# Side-chain swaps in a nanobody against an EthD domain-containing protein

The nanobody covered a largely helical, charge-rich surface and an adjoining loop on its target, an EthD domain-containing protein from Pseudomonadota. All structures and binding effects were computed, and none was tested experimentally.

Target sequence: MLKMTMLVRRLPSLDHDEFDRYWREAHGPLVTRLALPLRIRRYVQTTVDAGDPVQDALRQARGTLAVDFDGLGELWWDSLDDYRAVRSTPEGLAAVAEVTADERRFVDLSRSCLWFGIERPMIG

Starting nanobody: QVQLVESGGGLVQAGGTLKLSCAASGSIDDDFFMAWYRQAPGKQRELVASINPGGSTNYADSVKGRFTISKDNAENTLYLRMNSLKPEDTAVYYCKAFKIIEGSVIRYWGQGTQVTVSS

Structure prediction before any mutation:
Amino acid sequence: MLKMTMLVRRLPSLDHDEFDRYWREAHGPLVTRLALPLRIRRYVQTTVDAGDPVQDALRQARGTLAVDFDGLGELWWDSLDDYRAVRSTPEGLAAVAEVTADERRFVDLSRSCLWFGIERPMIG
Amino acid sequence: QVQLVESGGGLVQAGGTLKLSCAASGSIDDDFFMAWYRQAPGKQRELVASINPGGSTNYADSVKGRFTISKDNAENTLYLRMNSLKPEDTAVYYCKAFKIIEGSVIRYWGQGTQVTVSS
């Protein structure tokens, strides 16, 4: 399967809780409603819990950088061909336009990044 | 433009019940995301319960099953019914409303109402 991962940073006008609520409660349902014309097989939102003391202790013990982004969006298609096929129909193009317009309401695209990947299952 | 005014706080014994109200004094349409937050002394403000424009609700794990958020659109009022109160629920409770408009946010906060739960 093809996986797209997006490291997401919120618009500066939003606080983290406003971002999380909109993403989960408005954007998520929009993507879910449009999943068929978008040919999306799986969609997962992962938010950052910046206040977890176990996480803070782990970060310090491992010597990693503090998290400075707001979350990860992960989407799956059957293949790159399925991803490209979305843009070959009027319904798919309209769905892409609607999702991308909604994304601009809460995501700072200039400070976010996305990439395609192939999963390599190591456990499970 | 809009003022959010909380009421219904007070002192209650552990195991007790309170109902908080948040009355809006101006135009809050159905597109607003609304929530209750709380802040205990020396701690960061945290989300307690939320209700989205479609009526879906979410709760902090610490209050699930004990607290209920609801909205009365006719009275322009948000409620938080708090059952089985614990001393760790002691905080100032704040009402929040926000709406994302293209490129910006309309945001309102209430002044807060004190809830004190004695053991």

Numbering is sequential along each chain, with no antibody scheme. Every swap was made in the template, the best nanobody up to that round.

## Round 1: N to D at position 58, I to G at position 101

In CDR2, N58 grazed target R24 and E25, while I101 in CDR3 had no steady contact. The pair was predicted to improve binding and entered the template. D58 formed a salt bridge with target R24, G101 brushed target R105, and the hydrogen bond to target E25 passed from binder S50 to N52. Charge pairing may have helped, though neither swap was isolated.

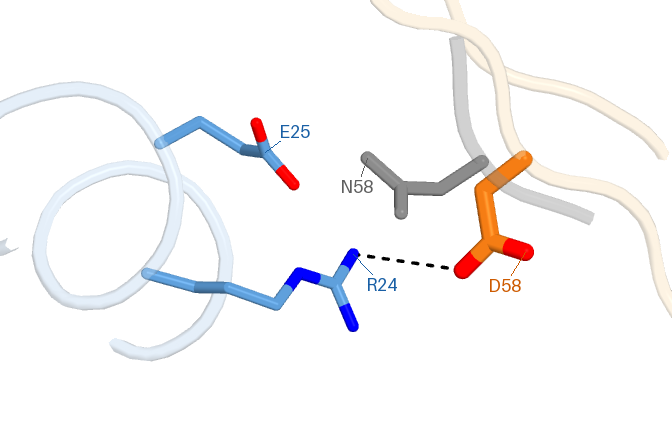
N to D at position 58 near target R24 and E25, with the old side chain gray, the new orange and target residues blue. In every panel, a dashed line is a polar contact in that particular model; only those that persist from model to model count as bonds in the text.

## Round 2: F to W at position 33, F to L at position 98

F33 in CDR1 lay against target R21 and Y22, and F98 in CDR3 against target E18 and R21. The modelled complex was much looser than the template's. W33 kept only R21, L98 kept only E18, and the backbone of binder M34 and I51 lost hydrogen bonds to R21. Disturbed packing around that arginine was a plausible cause.

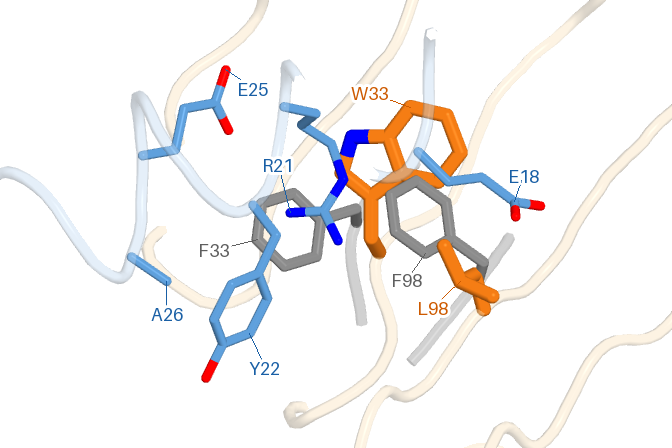
F to W at position 33 and F to L at position 98, with target E18, R21, Y22, E25 and A26.

## Round 3: I to V at position 100, G to N at position 101

I100 nestled against target L14, Y22 and R105, which G101 also brushed. Predicted affinity roughly equalled the template's, and neither swap was kept. The shorter V100 lost L14 but gained a backbone hydrogen bond to R105, perhaps an even trade. N101 made only glancing contact.

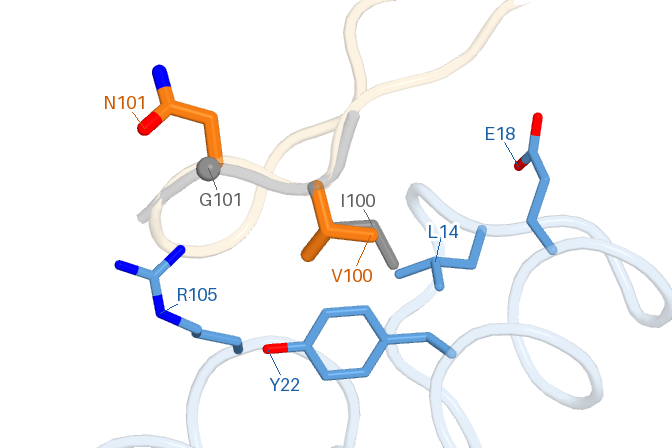
I to V at position 100 and G to N at position 101, with target L14, E18, Y22 and R105.

## Round 4: R to S at position 107

R107 in CDR3 formed a salt bridge with target E18 and a hydrogen bond to the target S13 backbone. The swap was predicted to worsen binding sharply. S107 still hydrogen-bonded to E18, but apparently lacked the charge and reach to replace arginine.

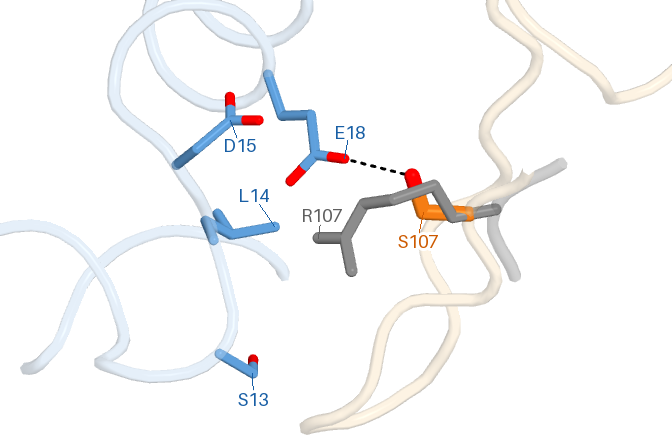
R to S at position 107, with target S13, L14, D15 and E18.

## Round 5: D to T at position 58, F to R at position 98

D58 paired with target R24, and F98 rested on target E18 and R21. The resulting complex was likely far looser than the template's. No reliable binding geometry emerged, so contacts offered no explanation, although an arginine beside target R21 could have been repelled.

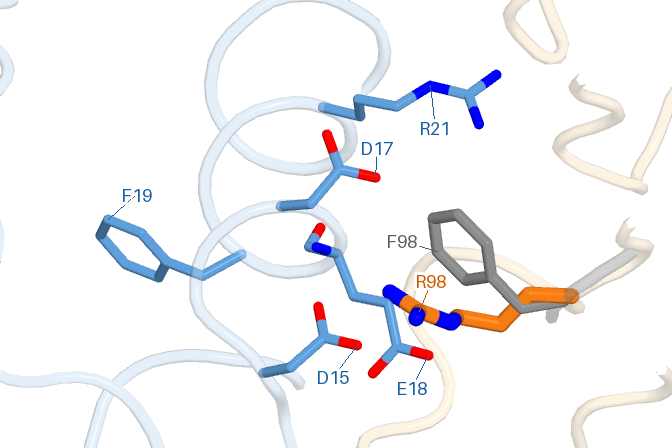
F to R at position 98, overlaid on the template's pose, with target D15, D17, E18, F19 and R21.

## Round 6: F to K at position 33

F33 leaned on target R21 and Y22. With lysine, computed affinity about matched that of the template, which was retained. The nanobody shifted, K33 formed a salt bridge with target D17, and backbone hydrogen bonds to R21 passed from binder M34 and I51 to D31 and F98. The new arrangement seemingly offset the lost ring.

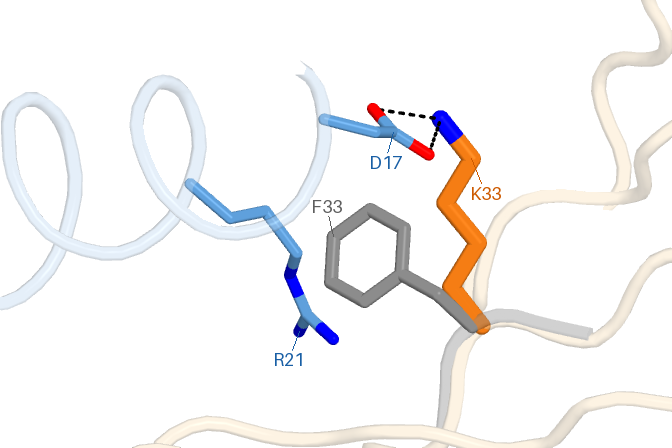
F to K at position 33, with the old binder overlaid on the new pose, near target D17 and R21.

## Round 7: F to W at position 33, G to D at position 103

F33 again began against target R21 and Y22, while G103 in CDR3 had no steady contact. This pair was predicted to strengthen binding and was carried forward. W33 spanned target R21, Y22, E25 and A26 and hydrogen-bonded to E25, whereas D103 found no lasting partner. The broader ring was the likelier contributor, though not isolated. Its different fate in round 2 suggested that it needed F98 alongside.

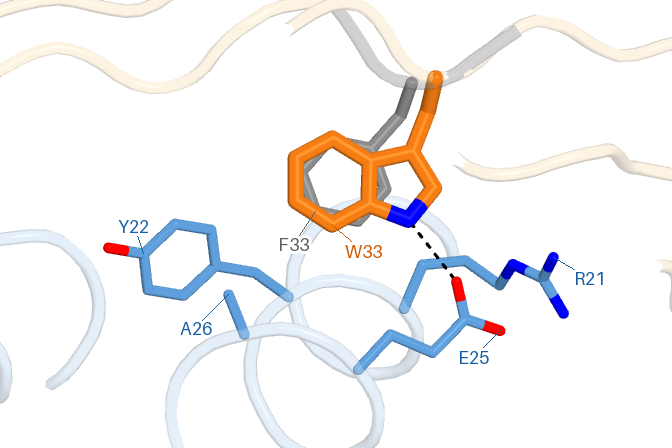
F to W at position 33, with target R21, Y22, E25 and A26.

## Round 8: S to G at position 50, D to S at position 58

S50 in CDR2 hydrogen-bonded to target R21, and D58 formed salt bridges with target R21 and R24. The modelled complex was about as tight as before, and the template stood. Both new residues merely skimmed the target, and W33 lost its hydrogen bond. However, binder M34 and I51 regained backbone bonds to R21, possibly compensating.

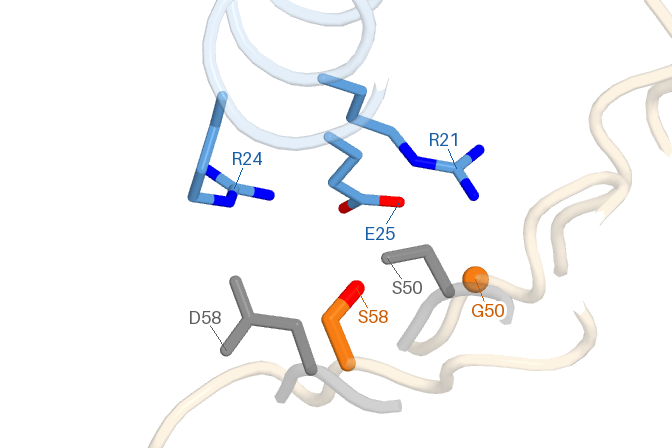
S to G at position 50 and D to S at position 58, with target R21, R24 and E25.

## Round 9: S to G at position 104

S104 in CDR3 made no steady target contact. The predicted affinity conferred by glycine exceeded the template's, and the swap was adopted. G104 also stayed clear of the target, and binder D58 came near the like-charged target E25, so contacts did not explain the gain. Glycine may have eased the loop's conformation.

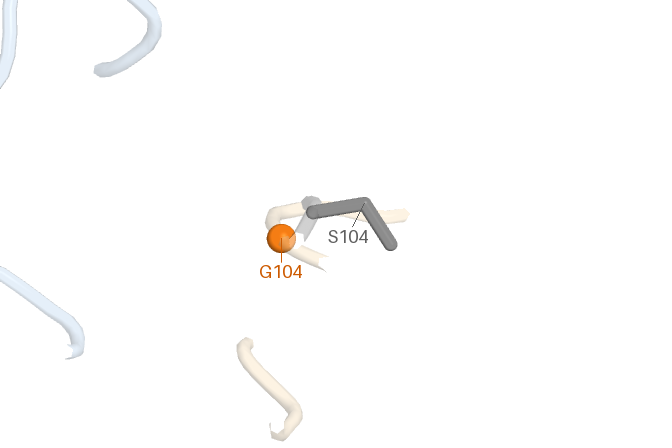
S to G at position 104, with no target residue close enough to draw.

## Round 10: W to I at position 33

W33 covered target R21, Y22, E25 and A26 and hydrogen-bonded to E25. The swap was predicted to weaken binding greatly. I33 reached only R21, and binder Y37 lost a hydrogen bond to target D17, though L47 and S56 gained contacts. Isoleucine probably offered neither a ring's breadth nor lysine's alternative charge pairing.

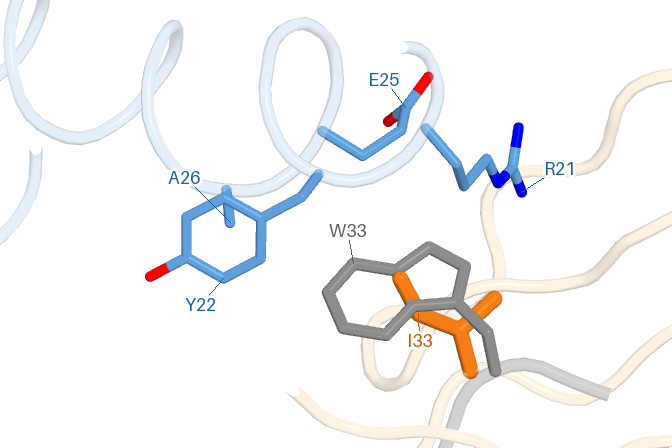
W to I at position 33, with target R21, Y22, E25 and A26.

## Round 11: N to H at position 52, R to N at position 107

N52 in CDR2 touched and hydrogen-bonded to target E25, and R107 held target S13 and E18. The complex bearing both swaps was likely much looser than the template's. Its pose was too uncertain to read. Losing the arginine might have sufficed, given round 4.

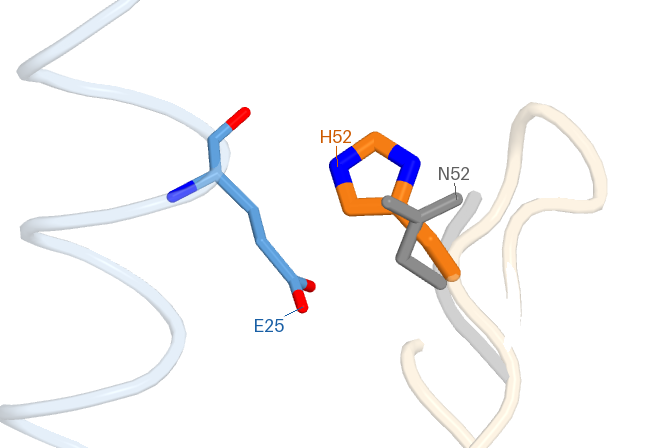
N to H at position 52, overlaid on the template's pose, with target E25.

## Round 12: S to W at position 50, I to S at position 100

S50 sat against target R21, and I100 against target L14, Y22 and R105. Computed affinity trailed far behind the template's. W50 still touched only R21, while S100 kept Y22 and hydrogen-bonded to the R105 backbone but lost L14. Reduced nonpolar packing at position 100 or excess bulk at 50 could have been responsible.

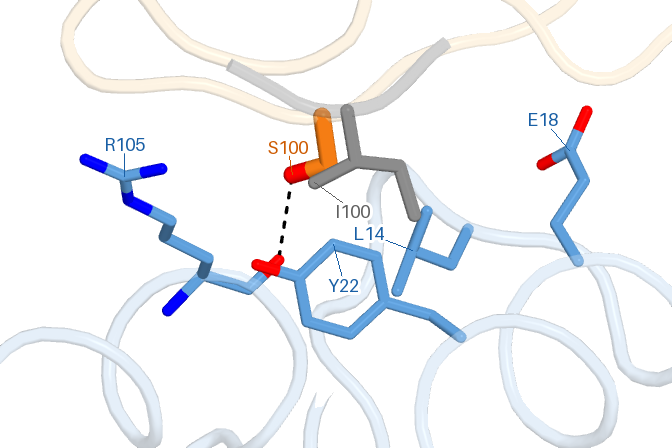
I to S at position 100, with target L14, E18, Y22 and R105.

## Round 13: N to P at position 52

N52 lay against target E25 and gave it a hydrogen bond. Proline was predicted to impair binding severely. P52 still touched E25 but could not donate that bond, and its rigid ring may also have strained CDR2.

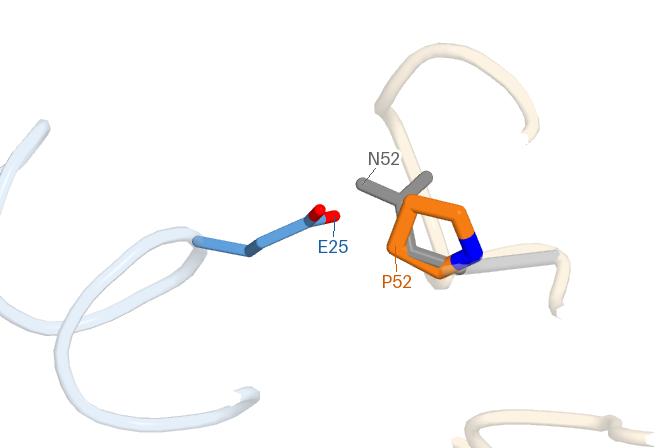
N to P at position 52, with target E25.

## Round 14: K to S at position 96, I to V at position 100

K96 in CDR3 formed salt bridges with target D15 and E18, while I100 contacted target L14, Y22 and R105. The complex was expected to be far looser than the template's. No dependable pose was found. Because valine had been tolerated in round 3, the missing lysine charge was the stronger suspect.

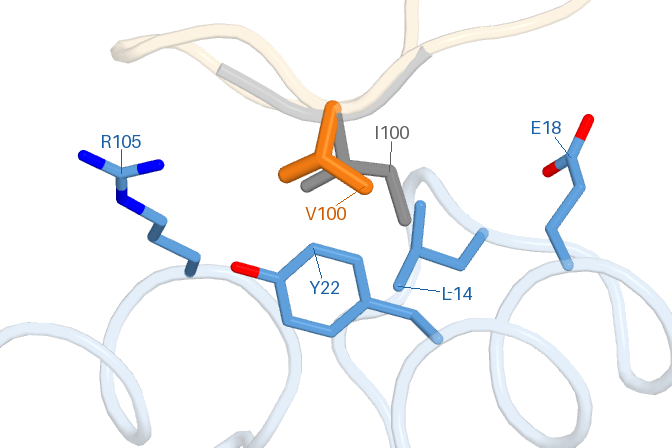
I to V at position 100, overlaid on the template's pose, with target L14, E18, Y22 and R105.

## Round 15: F to L at position 98, I to L at position 100

F98 pressed on target E18 and R21, and I100 on target L14, Y22 and R105. Predicted affinity fell far below the template's. The nanobody had no well-defined placement, leaving the cause unresolved, but every variant lacking F98 had fared poorly.

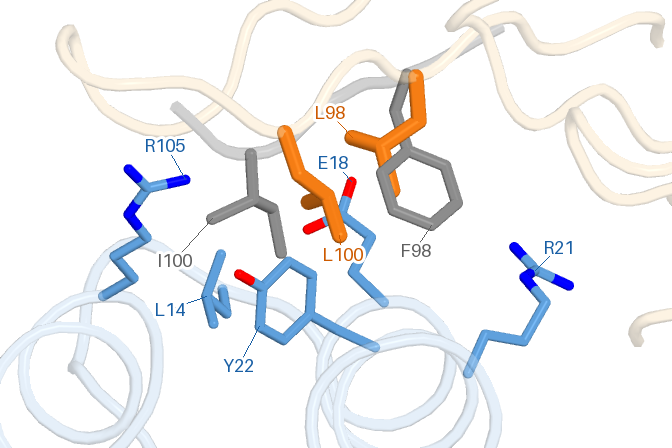
F to L at position 98 and I to L at position 100, overlaid on the template's pose, with target L14, E18, R21, Y22 and R105.

## The resulting nanobody and the target's preferences

The best design came from round 9 and carried W33, D58, G101, D103 and G104. It was predicted to bind far more tightly than the starting nanobody, with a confidently modelled interface.

Final nanobody: QVQLVESGGGLVQAGGTLKLSCAASGSIDDDFWMAWYRQAPGKQRELVASINPGGSTDYADSVKGRFTISKDNAENTLYLRMNSLKPEDTAVYYCKAFKIGEDGVIRYWGQGTQVTVSS

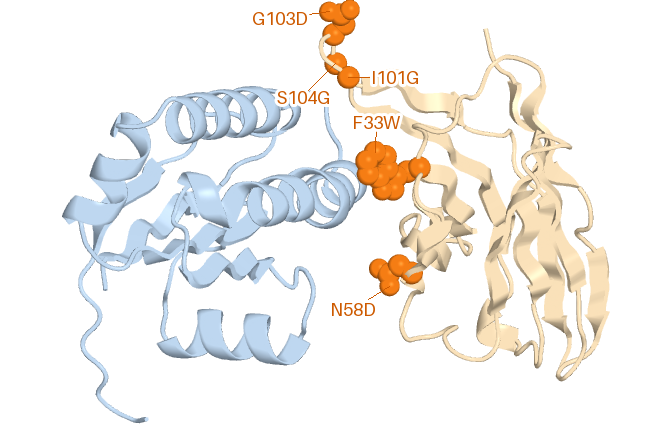
The whole final complex, with the target pale blue, the binder pale orange and side chains differing from the start as orange spheres.

The predictions favored aromatic rings around target R21: tryptophan at binder position 33, extending to target Y22, E25 and A26, and phenylalanine at 98, although the latter was never changed alone. They favored positive charges at binder positions 96 and 107 facing target D15 and E18, a hydrogen-bond donor at 52 for target E25, and isoleucine or perhaps valine at 100 near target Y22 and R105.

Binder D58 and E102 paired with target R24 and R105, respectively, but D58 appeared replaceable and E102 was never varied. Glycine suited position 104 without touching the target. The swaps to avoid, by these predictions, were isoleucine at 33, proline at 52 and serine at 107 and, on evidence from paired swaps only, removal of the charge at 96 or the ring at 98.